# Reading a nanobody–glyoxalase interface one edit at a time

The starting design is a 120-residue nanobody that sits against the strands and loops of its target, a glyoxalase from Saccharospirillaceae. Every structure and binding outcome here is computed, not measured.

Target: MASNSEHTLVWMDIPVADLDRALTFYRQVLNRTLDDYRPNNPMAVVRSPGGVSCALIEKPSETGQGYGPLPYFNCAGRLDQALSQAKLNGGRILQDIQSIEPYGYRAIVLDSEGNRIALHSPER

Starting design: QVQLVESGGGLVQAGGSLRLSCAASGFTFSNYLMAWFRRAPGKEREFVANISRPGDGAEYTDSVKGRFTISRDHAKNTVSLQMNSLRPEDTAVYYCAKDALTFGKNKYYWGQGTRVTVSA

Predicted starting complex, target first:
Amino acid sequence: MASNSEHTLVWMDIPVADLDRALTFYRQVLNRTLDDYRPNNPMAVVRSPGGVSCALIEKPSETGQGYGPLPYFNCAGRLDQALSQAKLNGGRILQDIQSIEPYGYRAIVLDSEGNRIALHSPER
Amino acid sequence: QVQLVESGGGLVQAGGSLRLSCAASGFTFSNYLMAWFRRAPGKEREFVANISRPGDGAEYTDSVKGRFTISRDHAKNTVSLQMNSLRPEDTAVYYCAKDALTFGKNKYYWGQGTRVTVSA
Repeated sequence: MASNSEHTLVWMDIPVADLDRALTFYRQVLNRTLDDYRPNNPMAVVRSPGGVSCALIEKPSETGQGYGPLPYFNCAGRLDQALSQAKLNGGRILQDIQSIEPYGYRAIVLDSEGNRIALHSPER
Repeated sequence: QVQLVESGGGLVQAGGSLRLSCAASGFTFSNYLMAWFRRAPGKEREFVANISRPGDGAEYTDSVKGRFTISRDHAKNTVSLQMNSLRPEDTAVYYCAKDALTFGKNKYYWGQGTRVTVSA
């Protein structure tokens, strides 16, 4: 039986071409503080004070006609099973299960519609 | 081990001011977003304010916006909450919190709290 988790999504990567321009956009649209991780990482994080956060990540090739945002779905405790079901139900594996220390484990797949999604578990 | 020690709470009349302080240790202070939460009697903790890692961005819950100011001092490893125009509904235990970036629901490390009582 699947976990009775409160969250379907656990994270999202939003690719951007120009992080300064994107910071201006998302600050105004979301009315939220963004935490800038530069220069160490080319990203900024929209922190949710009790909910799910997301990142703006400099990946120009994934903007526009690229794959776009990467939603991370909650597969806590069932990542292997979720990946198996993705394969059986018209998906394709783009990146097999790998550790993303310290955030747990992730696989990246195309869903049955061709959208790129991440499947995530804090444990394997 | 993360330690957050709040101070500056007390009894104050409505319309008054208090400044809360939080001394942080056991982690690299400048690497983390910091926050204040509060818990009124019989209620769950609620978000009050946060401040970005560099200290140049802050967010506030609507009920305190314009009255409360969060700030941080990287040299002293402290985060502060200046509370002006206090109201009886601001009565609560105020908690300093260190935000840990996690997938899913954000995880917070909490101080022990400092009590603020606002009398009518």

Residues are numbered sequentially along each chain, not by an antibody scheme. In the binder's CDR3, F103 nestles among target V10, W11, Y72, I100, Y103 and H120, while D99 forms a salt bridge with target R47. CDR2 lies along the target from R32 to Y37, and framework residue F47 rests on target P49.

## 1. A100G

Binder A100, in CDR3, only grazes target R47. Carrying A100G, the modelled complex appears less stable than the running best, here the starting design. No reliable pose emerges, so contacts cannot explain the loss, though glycine may make the loop too flexible.

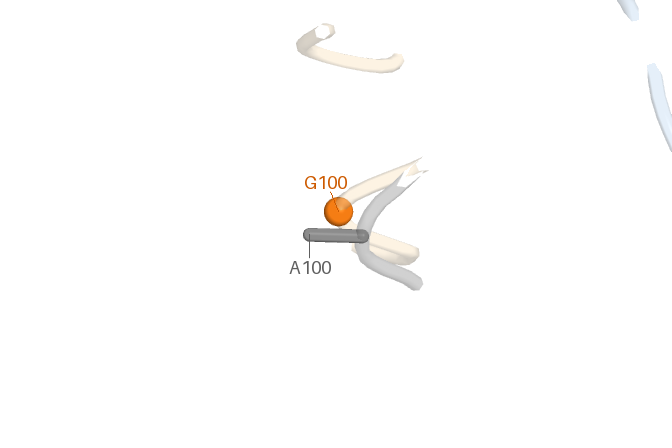
A100G, with the old side chain gray and the new one orange; target residues, blue in close-ups, are too distant to be drawn here. In every panel, a dashed line is a polar contact in that particular model; the text follows the consensus of the predictions, so the two can differ.

## 2. K105F

Binder K105, also in CDR3, leans on target G50. The predicted verdict on K105F is that it destabilizes binding. The mutant cannot be placed with confidence; perhaps a rigid ring fits this target loop less easily than a flexible lysine.

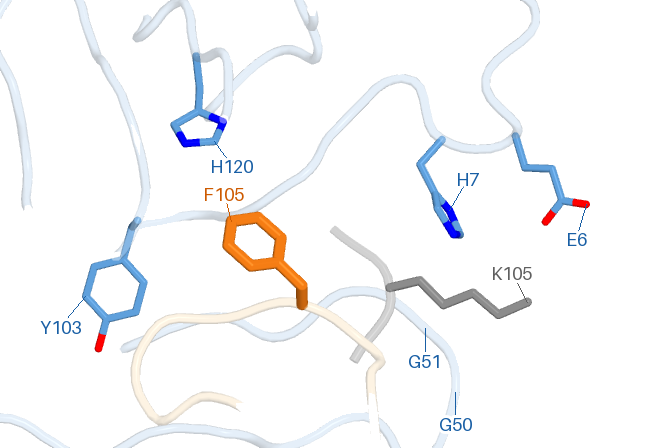
K105F laid onto the earlier design's pose, with target H7, G50, G51 and Y103.

## 3. R53K

Binder R53, in CDR2, lies against target D35 and Y37, with backbone-mediated hydrogen bonds to D35 and D36. Against the running best, R53K is predicted to lose on binding. Its pose is uncertain, but since lysine keeps the positive charge, arginine's reach or flat guanidinium group probably matters.

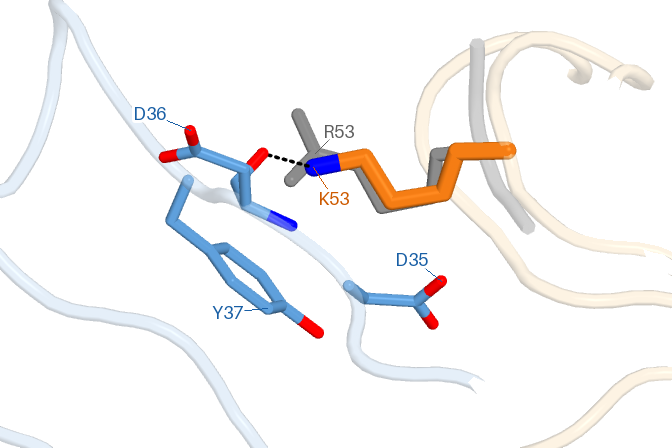
R53K beside target D35, D36 and Y37.

## 4. R53I

This edit trades the same arginine, beside target D35 and Y37, for a branched hydrophobe. The binder bearing R53I is expected to stick worse than the running best. There is no dependable pose to inspect, but isoleucine plausibly makes a poor neighbor for the target's aspartates.

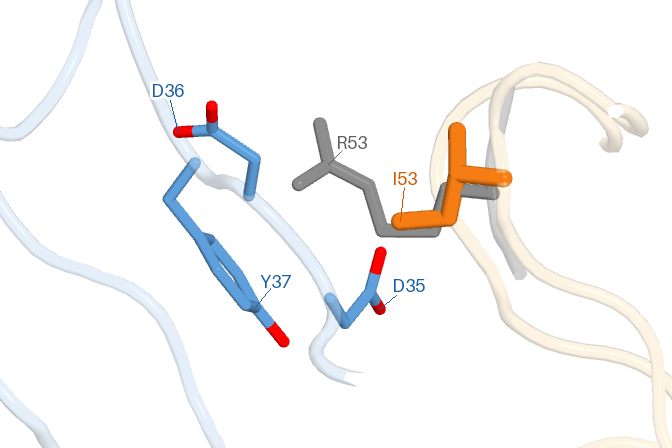
R53I laid onto the earlier design's pose, with target D35, D36 and Y37.

## 5. G57M

Binder G57, in CDR2, just brushes target T33. Carrying G57M, the modelled complex appears more stable, and the mutant becomes the running best.

Methionine reaches across target R27, T33 and L34, probably covering surface that glycine leaves bare. Elsewhere, binder N106 loses a backbone hydrogen bond with target G51.

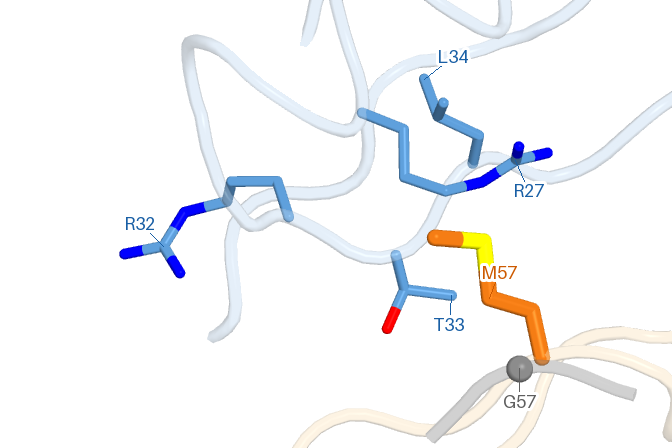
G57M with target R27, R32, T33 and L34.

## 6. P54K

Binder P54 makes only glancing contact with target D35 and D36. P54K is computed to stabilize binding, and it joins G57M in the running best.

The lysine hydrogen-bonds to the backbone of target R38, and its charge likely suits the aspartates nearby. Binder N106 regains its bond with target G51, although binder R53 loses a salt bridge to target D35 and its hydrogen bond to D36.

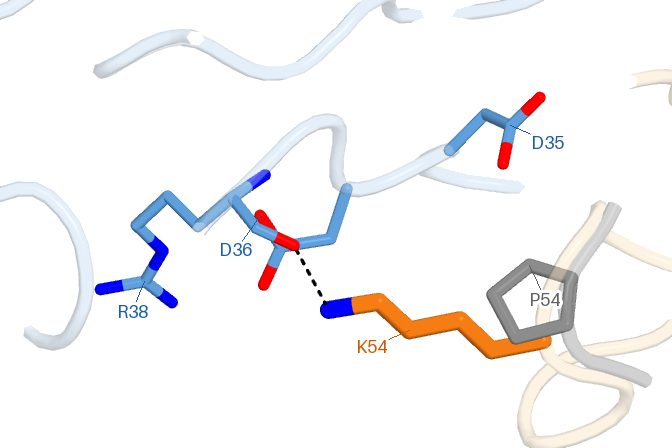
P54K with target D35, D36 and R38.

## 7. A100I

In the running best, binder A100 has no consistent contact with the target. A100I is predicted to win on binding and is carried forward.

Isoleucine makes no consistent contact either, so the benefit is presumably indirect. Added bulk may steady CDR3, which would also fit the result with glycine. Elsewhere, binder L33 meets target D35, and binder R53 recovers its D35 salt bridge and hydrogen-bonds to target Y37. Binder N106 loses its bond with target G51, and binder Y108 its packing against target P49.

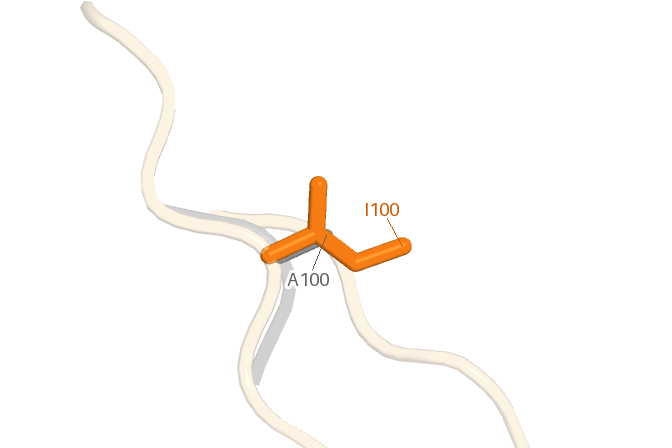
A100I, with no target residue close enough to be drawn.

## 8. L33F

Binder L33, in CDR1, now rests against target D35 and R47. The binder bearing L33F is expected to stick less well than the running best.

The ring keeps both neighbors and adds target T33, but hydrogen bonds disappear between binder N50 and target T33, and between binder R53 and target D35 and Y37. The larger side chain may push CDR2 out of position.

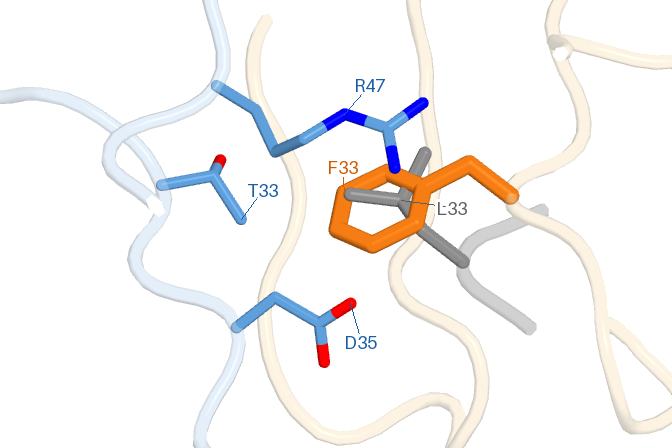
L33F with target T33, D35 and R47.

## 9. A58G

Binder A58 scarcely reaches target T33. Carrying A58G, the modelled complex appears about as stable as the running best, so alanine stays. Glycine is equally peripheral, suggesting that the methyl group contributes little. Binder F103 loses a backbone hydrogen bond to target N4 at no evident cost.

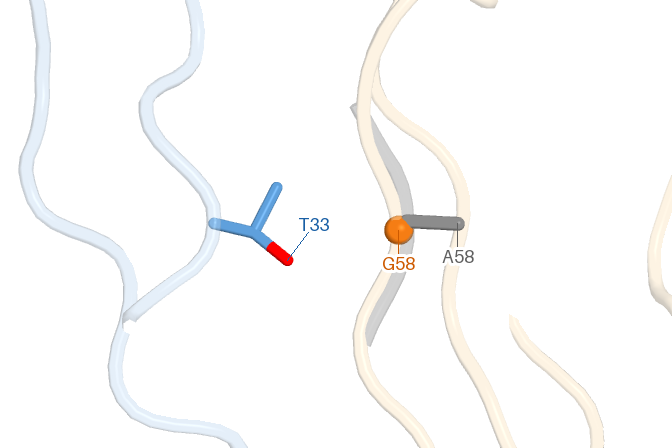
A58G beside target T33.

## 10. N50S

Binder N50, in CDR2, hydrogen-bonds to target T33. The computed verdict on N50S is destabilizing for binding.

Serine hardly contacts that threonine and is probably too short to keep the bond. Binder R53 also loses its salt bridge to target D35 and hydrogen bond to Y37, and new bonds from binder E59 and N106 apparently do not compensate.

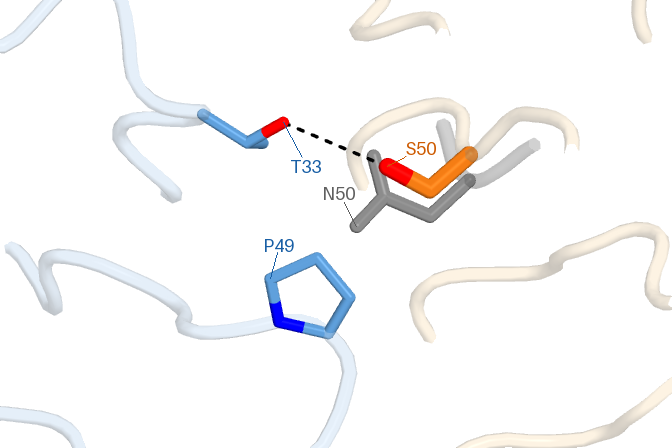
N50S with target T33 and P49.

## 11. R53S

Binder R53 currently lies against target D35 and Y37, salt-bridging the first and hydrogen-bonding to the second. Against the running best, R53S loses on predicted binding.

Serine hydrogen-bonds to target D35 through both backbone and side chain, but the packing, salt bridge and Y37 bond are gone. Together with R53K and R53I, this suggests that the site needs arginine's combination of length, charge and hydrogen bonding.

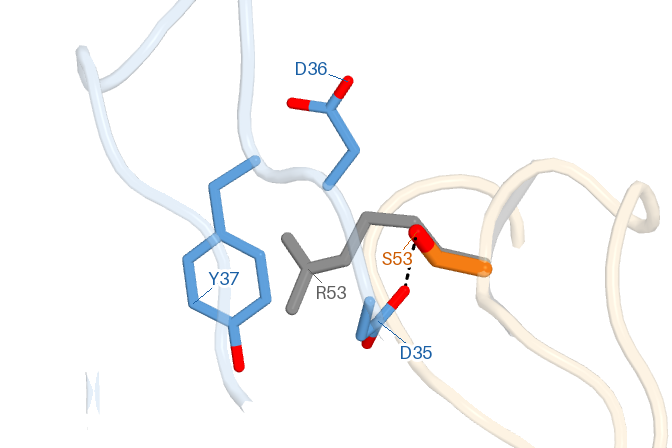
R53S with target D35, D36 and Y37.

## 12. N106E

Binder N106, in CDR3, sits against target R47. The binder bearing N106E is expected to stick about as well as the running best, and the edit is not kept.

Glutamate adds a salt bridge to target R47 and hydrogen bonds with S48, G51 and S53, while binder Y108 loses one to target P49. The cost of stripping water from a charged group may cancel the gains.

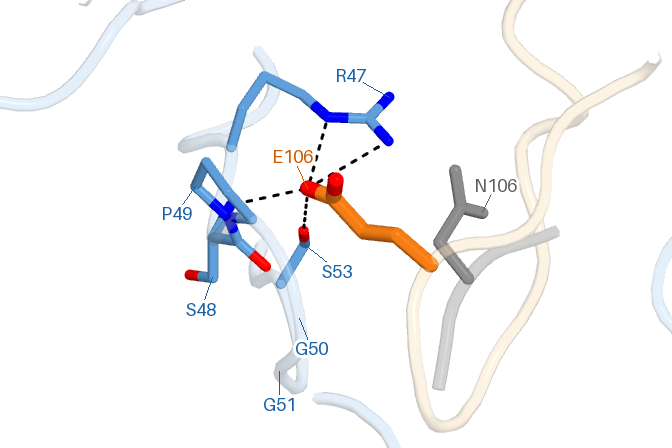
N106E with target R47, S48, G51 and S53.

## 13. L33E

This edit puts a carboxylate where binder L33 meets target D35 and R47. Carrying L33E, the modelled complex appears far less stable than the running best. No trustworthy pose results, but repulsion from target D35 and loss of leucine's packing could outweigh any attraction to R47.

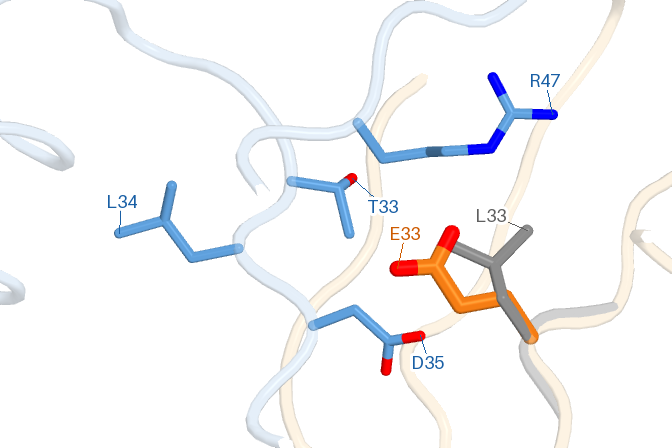
L33E laid onto the earlier design's pose, with target T33, L34, D35 and R47.

## 14. G104P

Binder G104 shares a backbone hydrogen bond with target V10. G104P is predicted to be roughly neutral for binding, so glycine remains.

Proline, which has no backbone NH, gives up that bond and presses against target H7 and V10. Binder K105 gains packing too, while binder F103 loses contact with target I100, and both lose hydrogen bonds to target N4. The trade seems to balance.

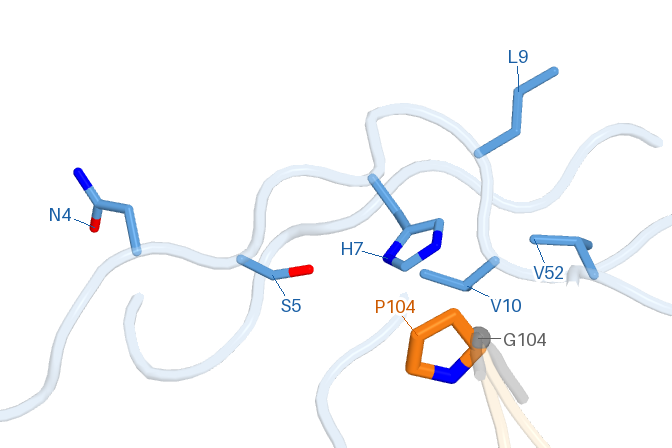
G104P with target N4, H7 and V10.

## 15. G104W

Here the same glycine, bonded to target V10, gives way to the largest side chain. Against the running best, G104W is predicted to lose on binding.

Tryptophan touches target V10 and P122, but the hydrogen bonds to V10 and N4 vanish, and binder N106 leaves target R47. Since proline sheds those bonds without penalty, bulk is the likelier problem.

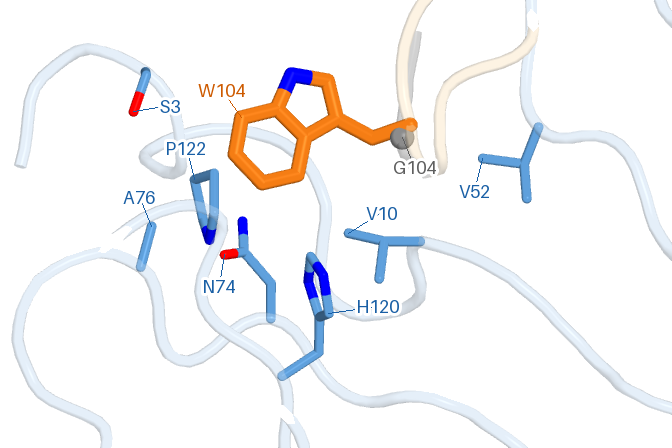
G104W with target V10, H120 and P122.

## What this target wants

The best design overall carries P54K/G57M/A100I. It ranks far above the start in predicted binding, with moderate confidence in its modelled interface.

Final design: QVQLVESGGGLVQAGGSLRLSCAASGFTFSNYLMAWFRRAPGKEREFVANISRKGDMAEYTDSVKGRFTISRDHAKNTVSLQMNSLRPEDTAVYYCAKDILTFGKNKYYWGQGTRVTVSA

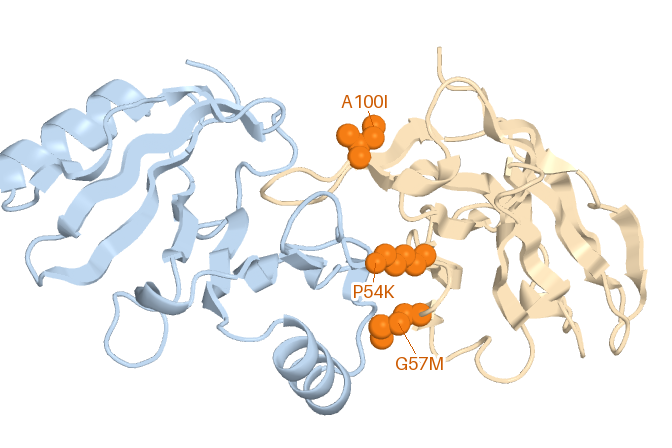
The whole final complex, target pale blue and binder pale orange, with the P54K/G57M/A100I side chains as orange spheres.

In CDR2, the predictions favor asparagine at 50 to reach target T33, arginine at 53 for target D35 and Y37, and methionine at 57 to cover target R27, T33 and L34. They also favor lysine at 54, which salt-bridges target D36 in the final model.

In CDR3, they favor isoleucine at 100, probably as loop support. Binder L101 and F103 supply hydrophobic packing around target W11, while binder D99 and E59 pair with target R47 and R32, though no mutant tests these positions.

The predictions argue against a ring or especially an acid in place of binder L33, and against glycine at 100, tryptophan at 104 and phenylalanine at 105. A58G, G104P and N106E are tolerated, but as N106E shows, extra contacts alone need not improve predicted binding.